# Side chain by side chain: a minibinder for FliS

FliS is a flagellar secretion chaperone, a bacterial protein that binds flagellin before export. Our target is the version from Cellvibrionaceae, and the site is a mostly helical surface mixing nonpolar, polar and charged side chains.

Target sequence: MKSYDTKKAASQYRQLGLQGQVADASPHRLIQLLFEGVLQRLDAALAAGERKDIATTGEQLGRAIAIIEGLRDSLNLEAGEIAGQLDSLYEYCAIALLNANRNQNGDQIREVRQLVSVLKSGWDGIAPIENT

Starting design, a minibinder of 67 residues: MSERERWRRRLEEAVREARRERGPGLSEEEKERKVEIALIAFDVAAENFGGNFELAYNALMGAVRFL

The two are predicted to dock like this:
């Protein structure tokens, strides 16, 4: 997908401390790894929230927000309408997670998780662009 | 009406119905925001699924109860 800038995506992935797989990752795989990171942090936040561990919930939501902002910063907004739509969606998700933390609202975490899952599912279905 | 618009409208109707049944505490503005977000997500998903609008709809229907 051309909605993301490959150099920005690699930089955001590295900056977020997800270094184990970046050396050989295709641009398509880099974005997959960012989505996986968001989902893992949201699942950890939901689990921490169920045990009423407010500190861990906040830490995991903060990490998820940082990855979402990395996805935003990786966008190529000159590529067309879809990149602008993605930017709006990521902004919504980040704000929803901030509110979820303030209100200790697991439903807003689940909302974001489902939206990110849909985006990841669509991304996973795209053939790697380098071969086409 | 195009295939895209038919599936898009189906999703819009589903989100509006879910907000009527499950969102008594949401303002009308919040309900409309949920619809707007769902439609943005559909447009993105449909593009990523190569124009498979039914697949985009089905993927988002798993999320409707939270939107």
């Amino acid at each position: 997908m051309k909605s993301y800038d490959t150099k920005k995506a690699a930089s955001q992935y590295r900056q977020l401390g997800l270094q184990g797989q970046v050396a050989d990752a295709s641009p398509h795989r880099l974005i997959q790894l960012l989505f996986e990171g968001v989902l893992q942090r949201l699942d950890a936040a939901l689990a921490a929230g169920e045990r009423k561990d407010i500190a861990t919930t906040g830490e995991q939501l903060g990490r998820a927000i940082a990855i979402i902002e990395g996805l935003r910063d990786s966008l190529n907004l000159e590529a067309g309408e879809i990149a602008g739509q993605l930017d709006s969606l990521y902004e919504y998700c980040a704000i929803a997670l901030l509110n979820a933390n303030r209100n200790q609202n697991g439903d807003q975490i689940r909302e974001v998780r489902q939206l990110v899952s849909v985006l990841k599912s669509g991304w996973d279905g795209i053939a790697p662009i380098e071969n086409t | 009406m195009s295939e895209r618009e038919r599936w898009r409208r189906r999703l819009e109707e589903a989100v509006r119905e879910a907000r009527r049944e499950r969102g008594p505490g949401l303002s009308e503005e919040e309900k409309e925001r949920k619809v707007e977000i769902a439609l943005i997500a559909f447009d993105v998903a449909a593009e990523n699924f190569g124009g498979n609008f039914e697949l985009a709809y089905n993927a988002l229907m798993g999320a409707v109860r939270f939107l």

All structures and binding outcomes here are computed, not measured in a laboratory. Each mutant is made from the best design so far and compared with it, beginning with the starting design.

## V44T

V44, in the binder's second helix, rests against the target's L86 and L119. Were the binder to carry V44T, how would it fare?

Prediction: Likely far worse.

No reliable bound structure emerges. Threonine is close to valine in shape but swaps a methyl for a hydroxyl, so the likely cost is burying a polar group among leucines.

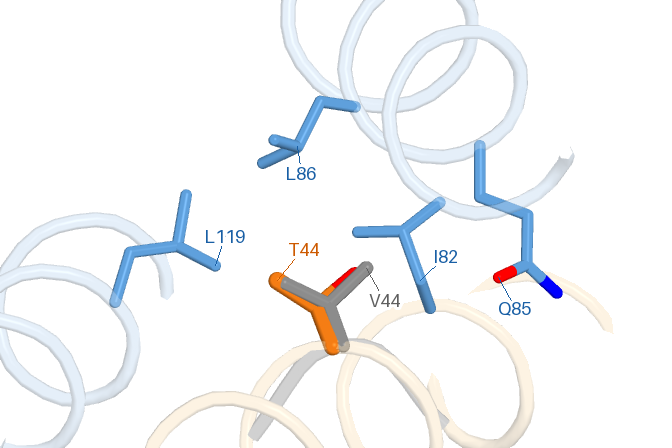
V44T overlaid on the earlier pose, with the old side chain gray, the new one orange, and target residues I82, Q85, L86 and L119 blue. These views use one predicted model apiece and draw its polar contacts as dashes; the discussion ignores those that don't recur across predictions.

## F66L and L67N

The binder's F66, in helix 3, touches the target's R110, E111 and Q114, while its terminal L67 meets the target's E111 and L115. Does binding drop with F66L and L67N?

Prediction: Yes, it drops.

The new contacts are uncertain. Both replacements remove nonpolar surface, which may weaken packing, but their effects cannot be separated.

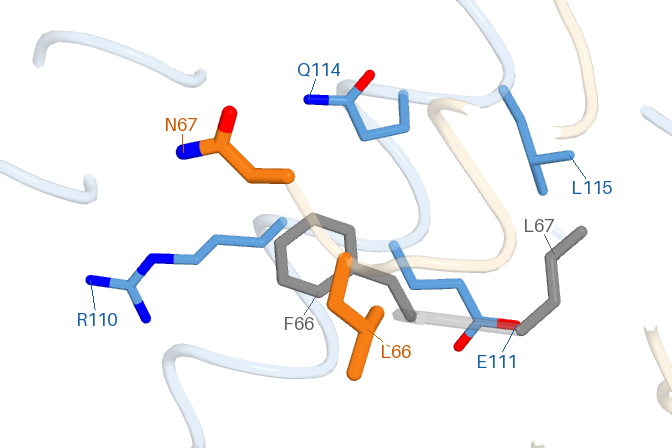
F66L and L67N overlaid on the earlier pose, beside target residues R110, E111, Q114 and L115.

## L60D

L60, in the binder's third helix, leans on the target's V118. Could L60D give a tighter hold?

Prediction: No, a looser hold.

This mutant cannot be placed with confidence. Aspartate probably suits the spot poorly because valine offers nothing to compensate a charge that is taken out of water.

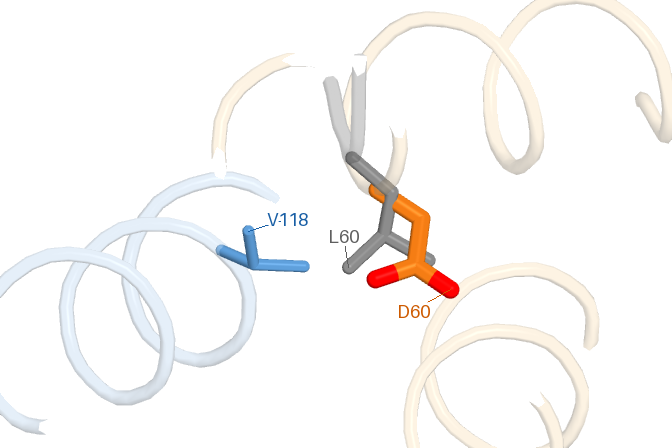
L60D beside the target's V118.

## G62A

The binder's G62, in helix 3, only grazes the target's Q114. Does G62A help or harm binding?

Prediction: It harms.

Alanine usually stabilizes a helix relative to glycine, so this is a useful caution about rules of thumb. With no dependable pose, the contacts do not explain the loss.

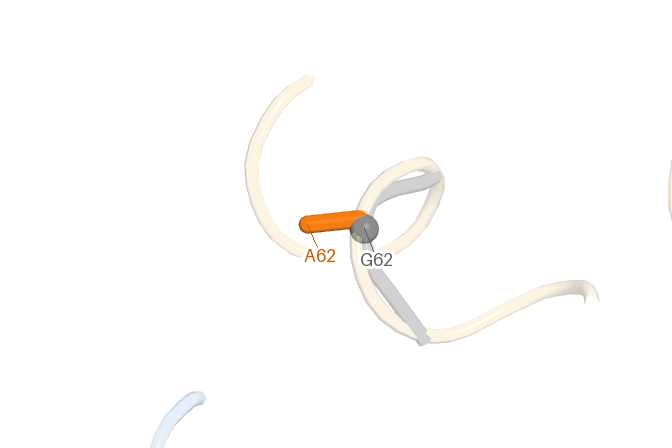
G62A, with no target residue close enough to draw.

## L60P

Back in helix 3, proline replaces the binder's L60, which contacts the target's V118. Is binding preserved, improved or reduced following L60P?

Prediction: Greatly reduced.

The bound arrangement is unresolved. Proline lacks the backbone NH needed for helical hydrogen bonding, so it may distort the helix as well as give up leucine's contact.

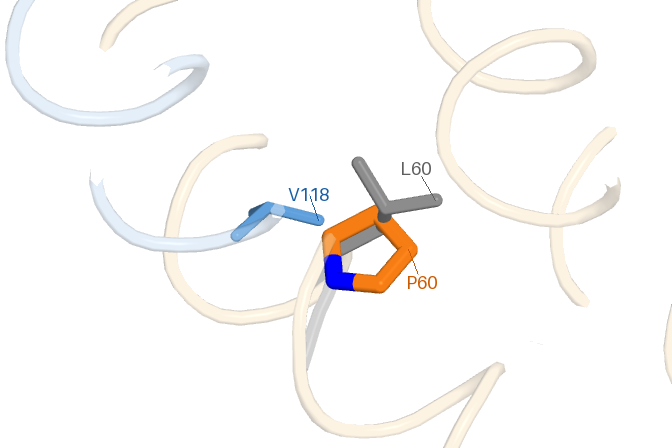
L60P next to the target's V118.

## F49Y

F49, in the binder's second helix, lies against the target's S121 and G122. How would a binder carrying F49Y fare?

Prediction: Likely far worse.

There is no trustworthy complex to inspect. Tyrosine adds only a hydroxyl, which may lack either room or a hydrogen-bond partner so close to the target helix.

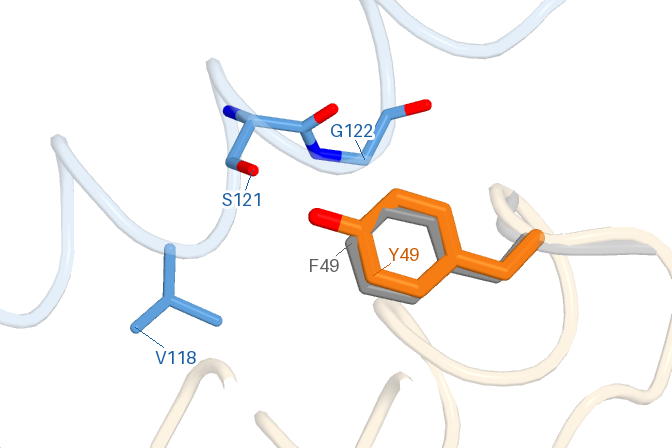
F49Y overlaid on the earlier pose, with target residues V118, S121 and G122.

## I40W

The binder's I40, in helix 2, contacts the target's Q85. Does binding drop with I40W?

Prediction: Yes, it drops.

Where the tryptophan settles is unclear, but its large double ring may be too bulky for the space between the helices.

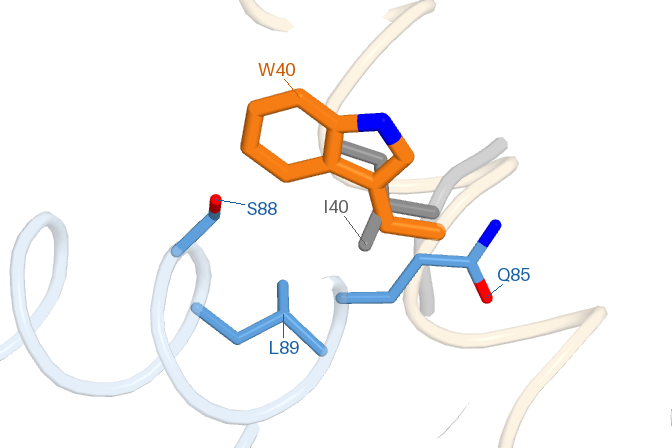
I40W near target residues Q85, S88 and L89.

## A41M

A41, in the binder's second helix, lightly brushes the target's L89 and L115. Could A41M tighten the hold?

Prediction: No, a much looser hold.

No convincing pose is found. Methionine matches leucines chemically, so size is the likelier problem: a small residue here may be what lets the helices approach each other.

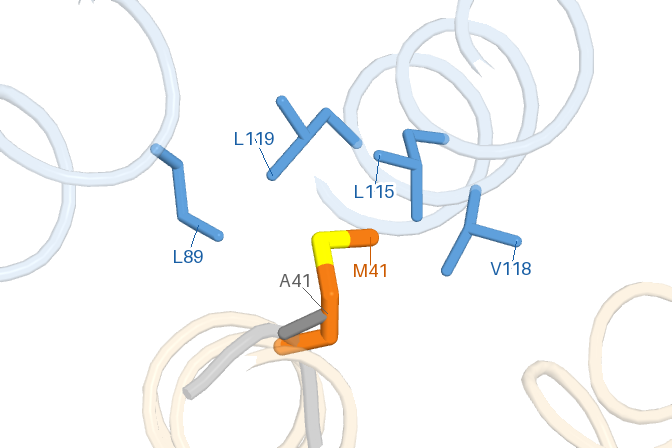
A41M among target residues L89, L115, V118 and L119.

## R33I and L60F

The binder's R33, in helix 2, rests on the target's Y92, and its L60, in helix 3, on the target's V118. Do R33I and L60F together help or harm?

Prediction: They harm.

The mutant's placement is uncertain. Isoleucine lacks arginine's reach, and phenylalanine may crowd the space leucine fills. Either or both could be responsible.

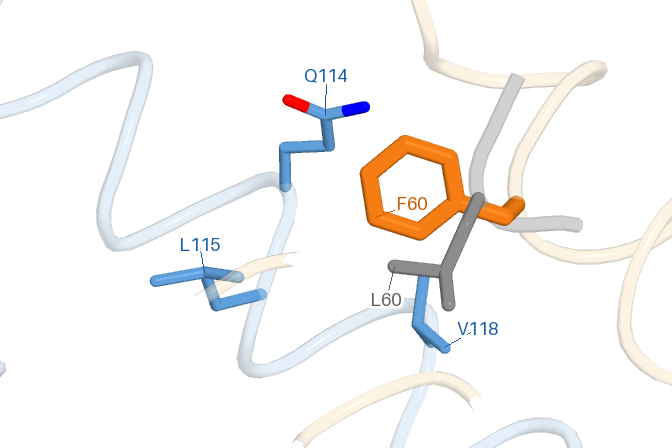
L60F with target residues Q114, L115 and V118.

## L67Y

L67, just beyond the binder's last helix, touches the target's E111 and L115. Is binding preserved, improved or reduced following L67Y?

Prediction: Sharply reduced.

New contacts cannot be assigned. The earlier asparagine mutant also does poorly, though it carries a second replacement, so a compact nonpolar side chain may fit here better than one with a polar tip.

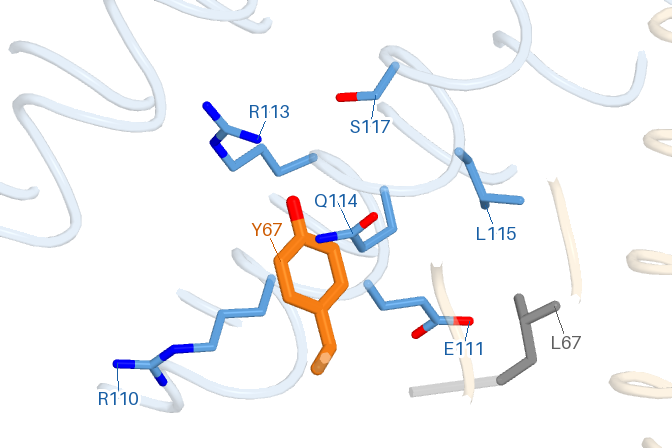
L67Y overlaid on the earlier pose, near target residues including E111, Q114 and L115.

## I37L and N48A

In the binder's second helix, I37 nestles against the target's L89, Y92 and L115, while N48 meets the target's G122 and I126. How would the binder fare with I37L and N48A?

Prediction: Likely far worse.

No bound structure is well supported. Leucine moves isoleucine's branch point and alanine shortens the side chain at 48. Either could spoil the fit, and this pair cannot tell us which.

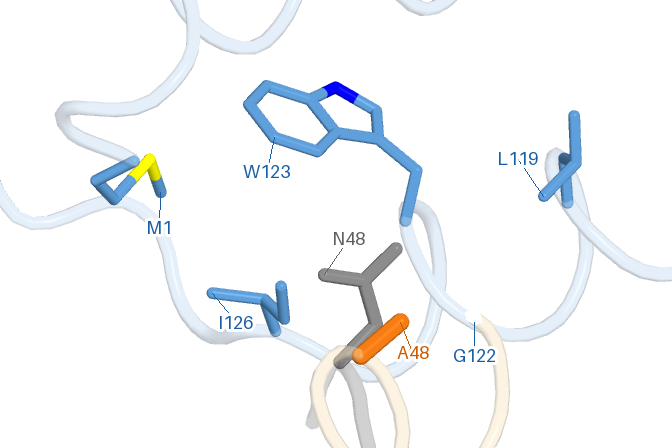
N48A near target residues including L119, G122, W123 and I126.

## K34N and I37F

The binder's K34, in helix 2, hydrogen-bonds to the target's Y92 and forms a salt bridge with its E111. One turn along, the binder's I37 touches the target's L89, Y92 and L115. Does binding drop with K34N and I37F?

Prediction: Yes, it drops steeply.

The resulting contacts are unknown. Asparagine may be too short to reach lysine's partners, and phenylalanine may overfill isoleucine's niche.

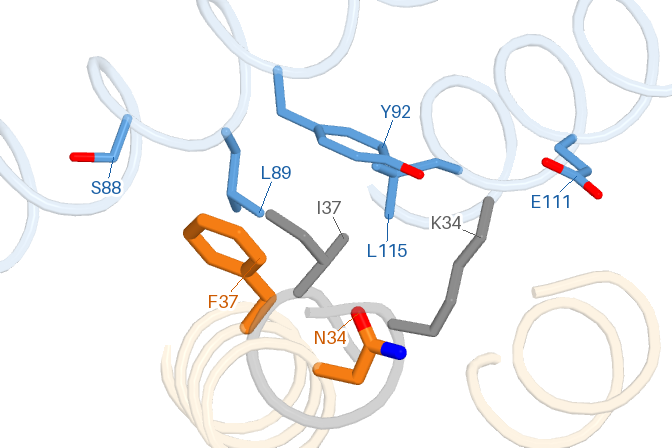
K34N and I37F with target residues S88, L89, Y92, E111 and L115.

## K34E and L67K

The binder's K34 interacts with the target's Y92 and E111, and its terminal L67 with the target's E111 and L115. Could K34E and L67K give a tighter hold?

Prediction: No, a far looser hold.

The mutant has no clear docking position. Glutamate at 34 could repel the target's E111, while lysine at 67 would bring charge toward the nonpolar L115. Neither effect is isolated.

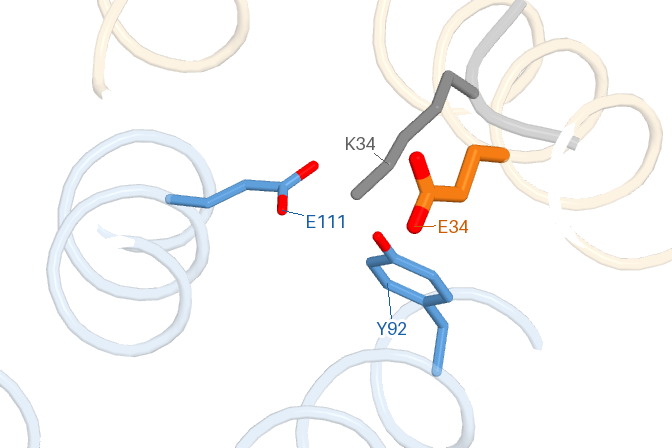
K34E beside the target's Y92 and E111.

## N48L

The binder's N48, late in helix 2, sits against the target's G122 and I126. Does N48L help or harm binding?

Prediction: It helps greatly, and this becomes the best design so far.

L48 contacts the target's L119 and G122, probably gaining by putting a nonpolar side chain in place of an amide on a greasy patch. Packing shifts along the helix too. The binder's I40 gains the target's L89, and its V44 gains I82 and L89, while its I37 loses L89 and L115. N48L is carried forward.

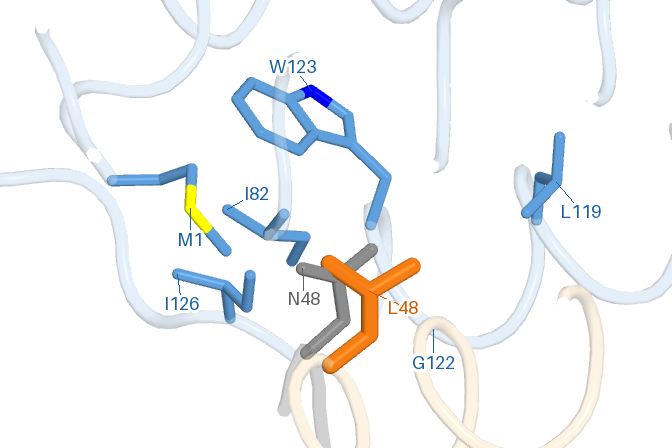
N48L near target residues including I82, L119, G122 and I126.

## F49P and G62A

The binder's F49, in helix 2, covers the target's S121 and G122, while its G62, in helix 3, scarcely reaches the target's Q114. Is binding preserved, improved or reduced following F49P and G62A?

Prediction: Greatly reduced.

The pose is unreliable. Proline removes the ring and may disturb the helix, but G62A is already unfavorable alone in the starting design, so both may contribute.

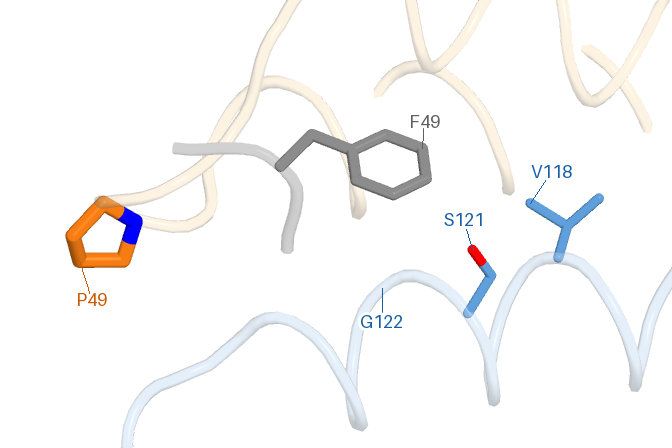
F49P overlaid on the earlier pose, with target residues V118, S121 and G122.

## I37L

In the best design so far, I37 of helix 2 rests on the target's Y92. Were the binder to carry I37L, how would it fare?

Prediction: Likely far worse.

The complex cannot be modelled confidently. Since the two residues share a size and nonpolar character, shape is the probable cause. This also suggests that I37L contributes to the earlier loss alongside N48A.

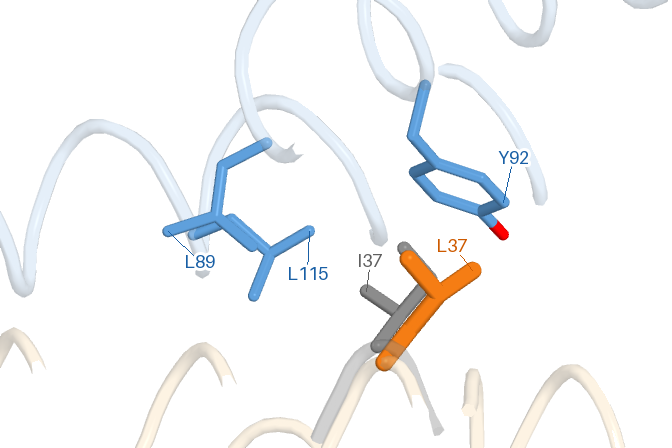
I37L with target residues L89, Y92 and L115.

## R19L and A38Y

Neither the binder's R19, in helix 1, nor its A38, in helix 2, makes a consistent contact with the target. Does binding drop with R19L and A38Y?

Prediction: No, it climbs. Both replacements are carried forward in the new best design so far.

Y38 hydrogen-bonds to the target's E111 and lies against E111 and L115, while L19 stays off the interface. Tyrosine, with its nonpolar ring and polar tip, seems well suited to this mixed patch, though neither replacement is tested alone.

Elsewhere, the binder's K34, F49 and A63 gain packing against the target's Y92, V118 and L115, respectively. The binder's R33 leaves Y92, its L67 leaves E111, and its K34 loses the salt bridge to E111, so that bridge appears dispensable here.

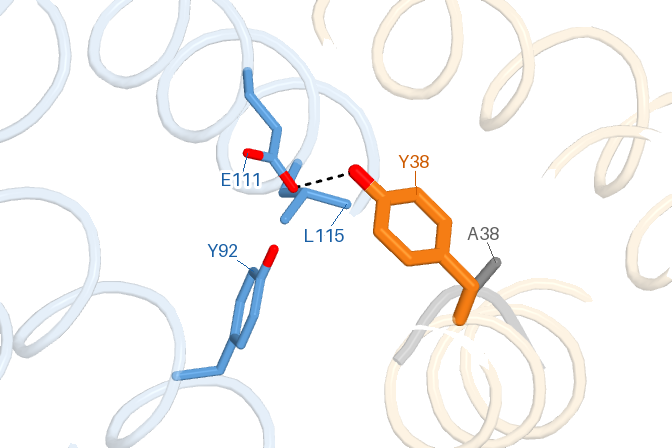
A38Y beside target residues Y92, E111 and L115.

## A45V

The binder's A45, in helix 2, makes only glancing contact with the target's V118. Could A45V give a tighter hold?

Prediction: No, the hold stays similar.

V45 now sits against V118, but the binder's L48 loses the target's L119, and its F49 loses V118 and S121. The gain and losses may cancel, and the replacement is not kept.

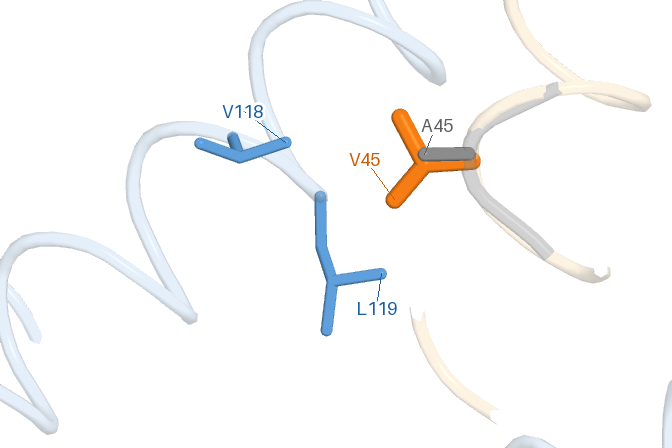
A45V next to the target's V118 and L119.

## F49M

The binder's F49, in helix 2, now touches the target's V118, S121 and G122. Does F49M help or harm binding?

Prediction: Neither, really.

M49 retains only the contact with G122, so an aromatic ring seems optional. Methionine may be tolerated because it is nonpolar and comfortable in a helix, with neither tyrosine's hydroxyl nor proline's backbone constraint. Phenylalanine stays.

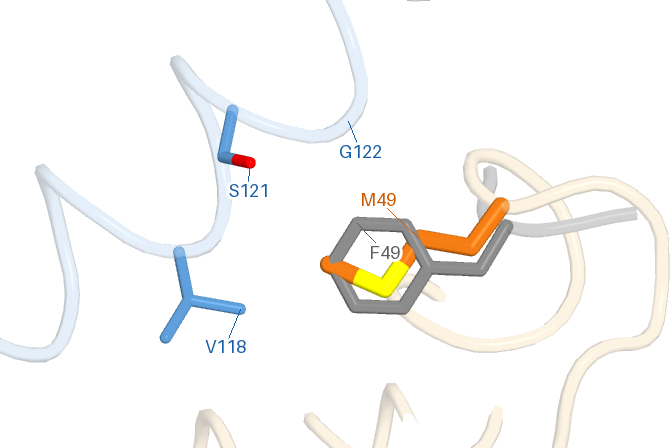
F49M with target residues V118, S121 and G122.

## The best design overall

The best design carries R19L, A38Y and N48L. It is predicted to bind far better than the start, and its interface is modelled with confidence.

Final sequence: MSERERWRRRLEEAVREALRERGPGLSEEEKERKVEIYLIAFDVAAELFGGNFELAYNALMGAVRFL

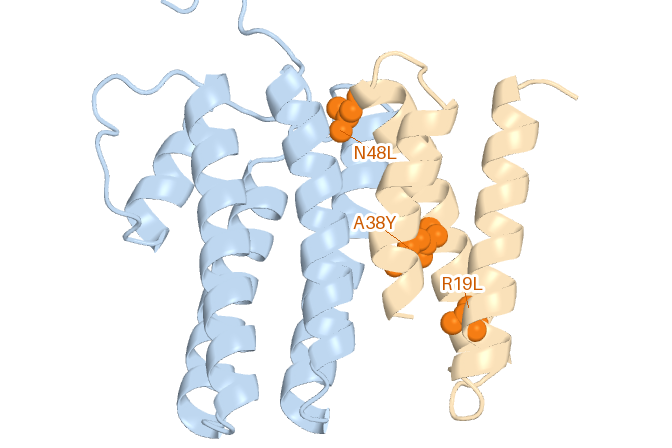
The final complex, with the target pale blue, the binder pale orange, and the side chains that differ from the start as orange spheres.

## What FliS wants from a binder

The predictions favor a closely fitted nonpolar face on binder helix 2, where I40, A41, V44 and L48 cover the target's I82, L86, L89 and L119. Leucine at 48 gives the clearest predicted gain. Shape matters too: the predictions prefer isoleucine to leucine at 37, a small residue at 41, and phenylalanine or methionine at 49. Position 45 accepts alanine or valine.

Near the target's Y92 and E111, the favored design supplies hydrogen bonds from K34 and Y38, the latter assessed only together with R19L. Its R22 and R33 form salt bridges with the target's D107 and E91. On binder helix 3, the nonpolar A59, L60, A63 and F66 line the target helix that carries Q114 and V118.

The predictions argue against hydroxyls at binder positions 44 and 49, much added bulk at 40 or 41, aspartate at 60, alanine at 62, tyrosine at 67, and proline in the contacting helices. Evidence against replacing K34 or F66 is less direct, since each changes only as part of a pair.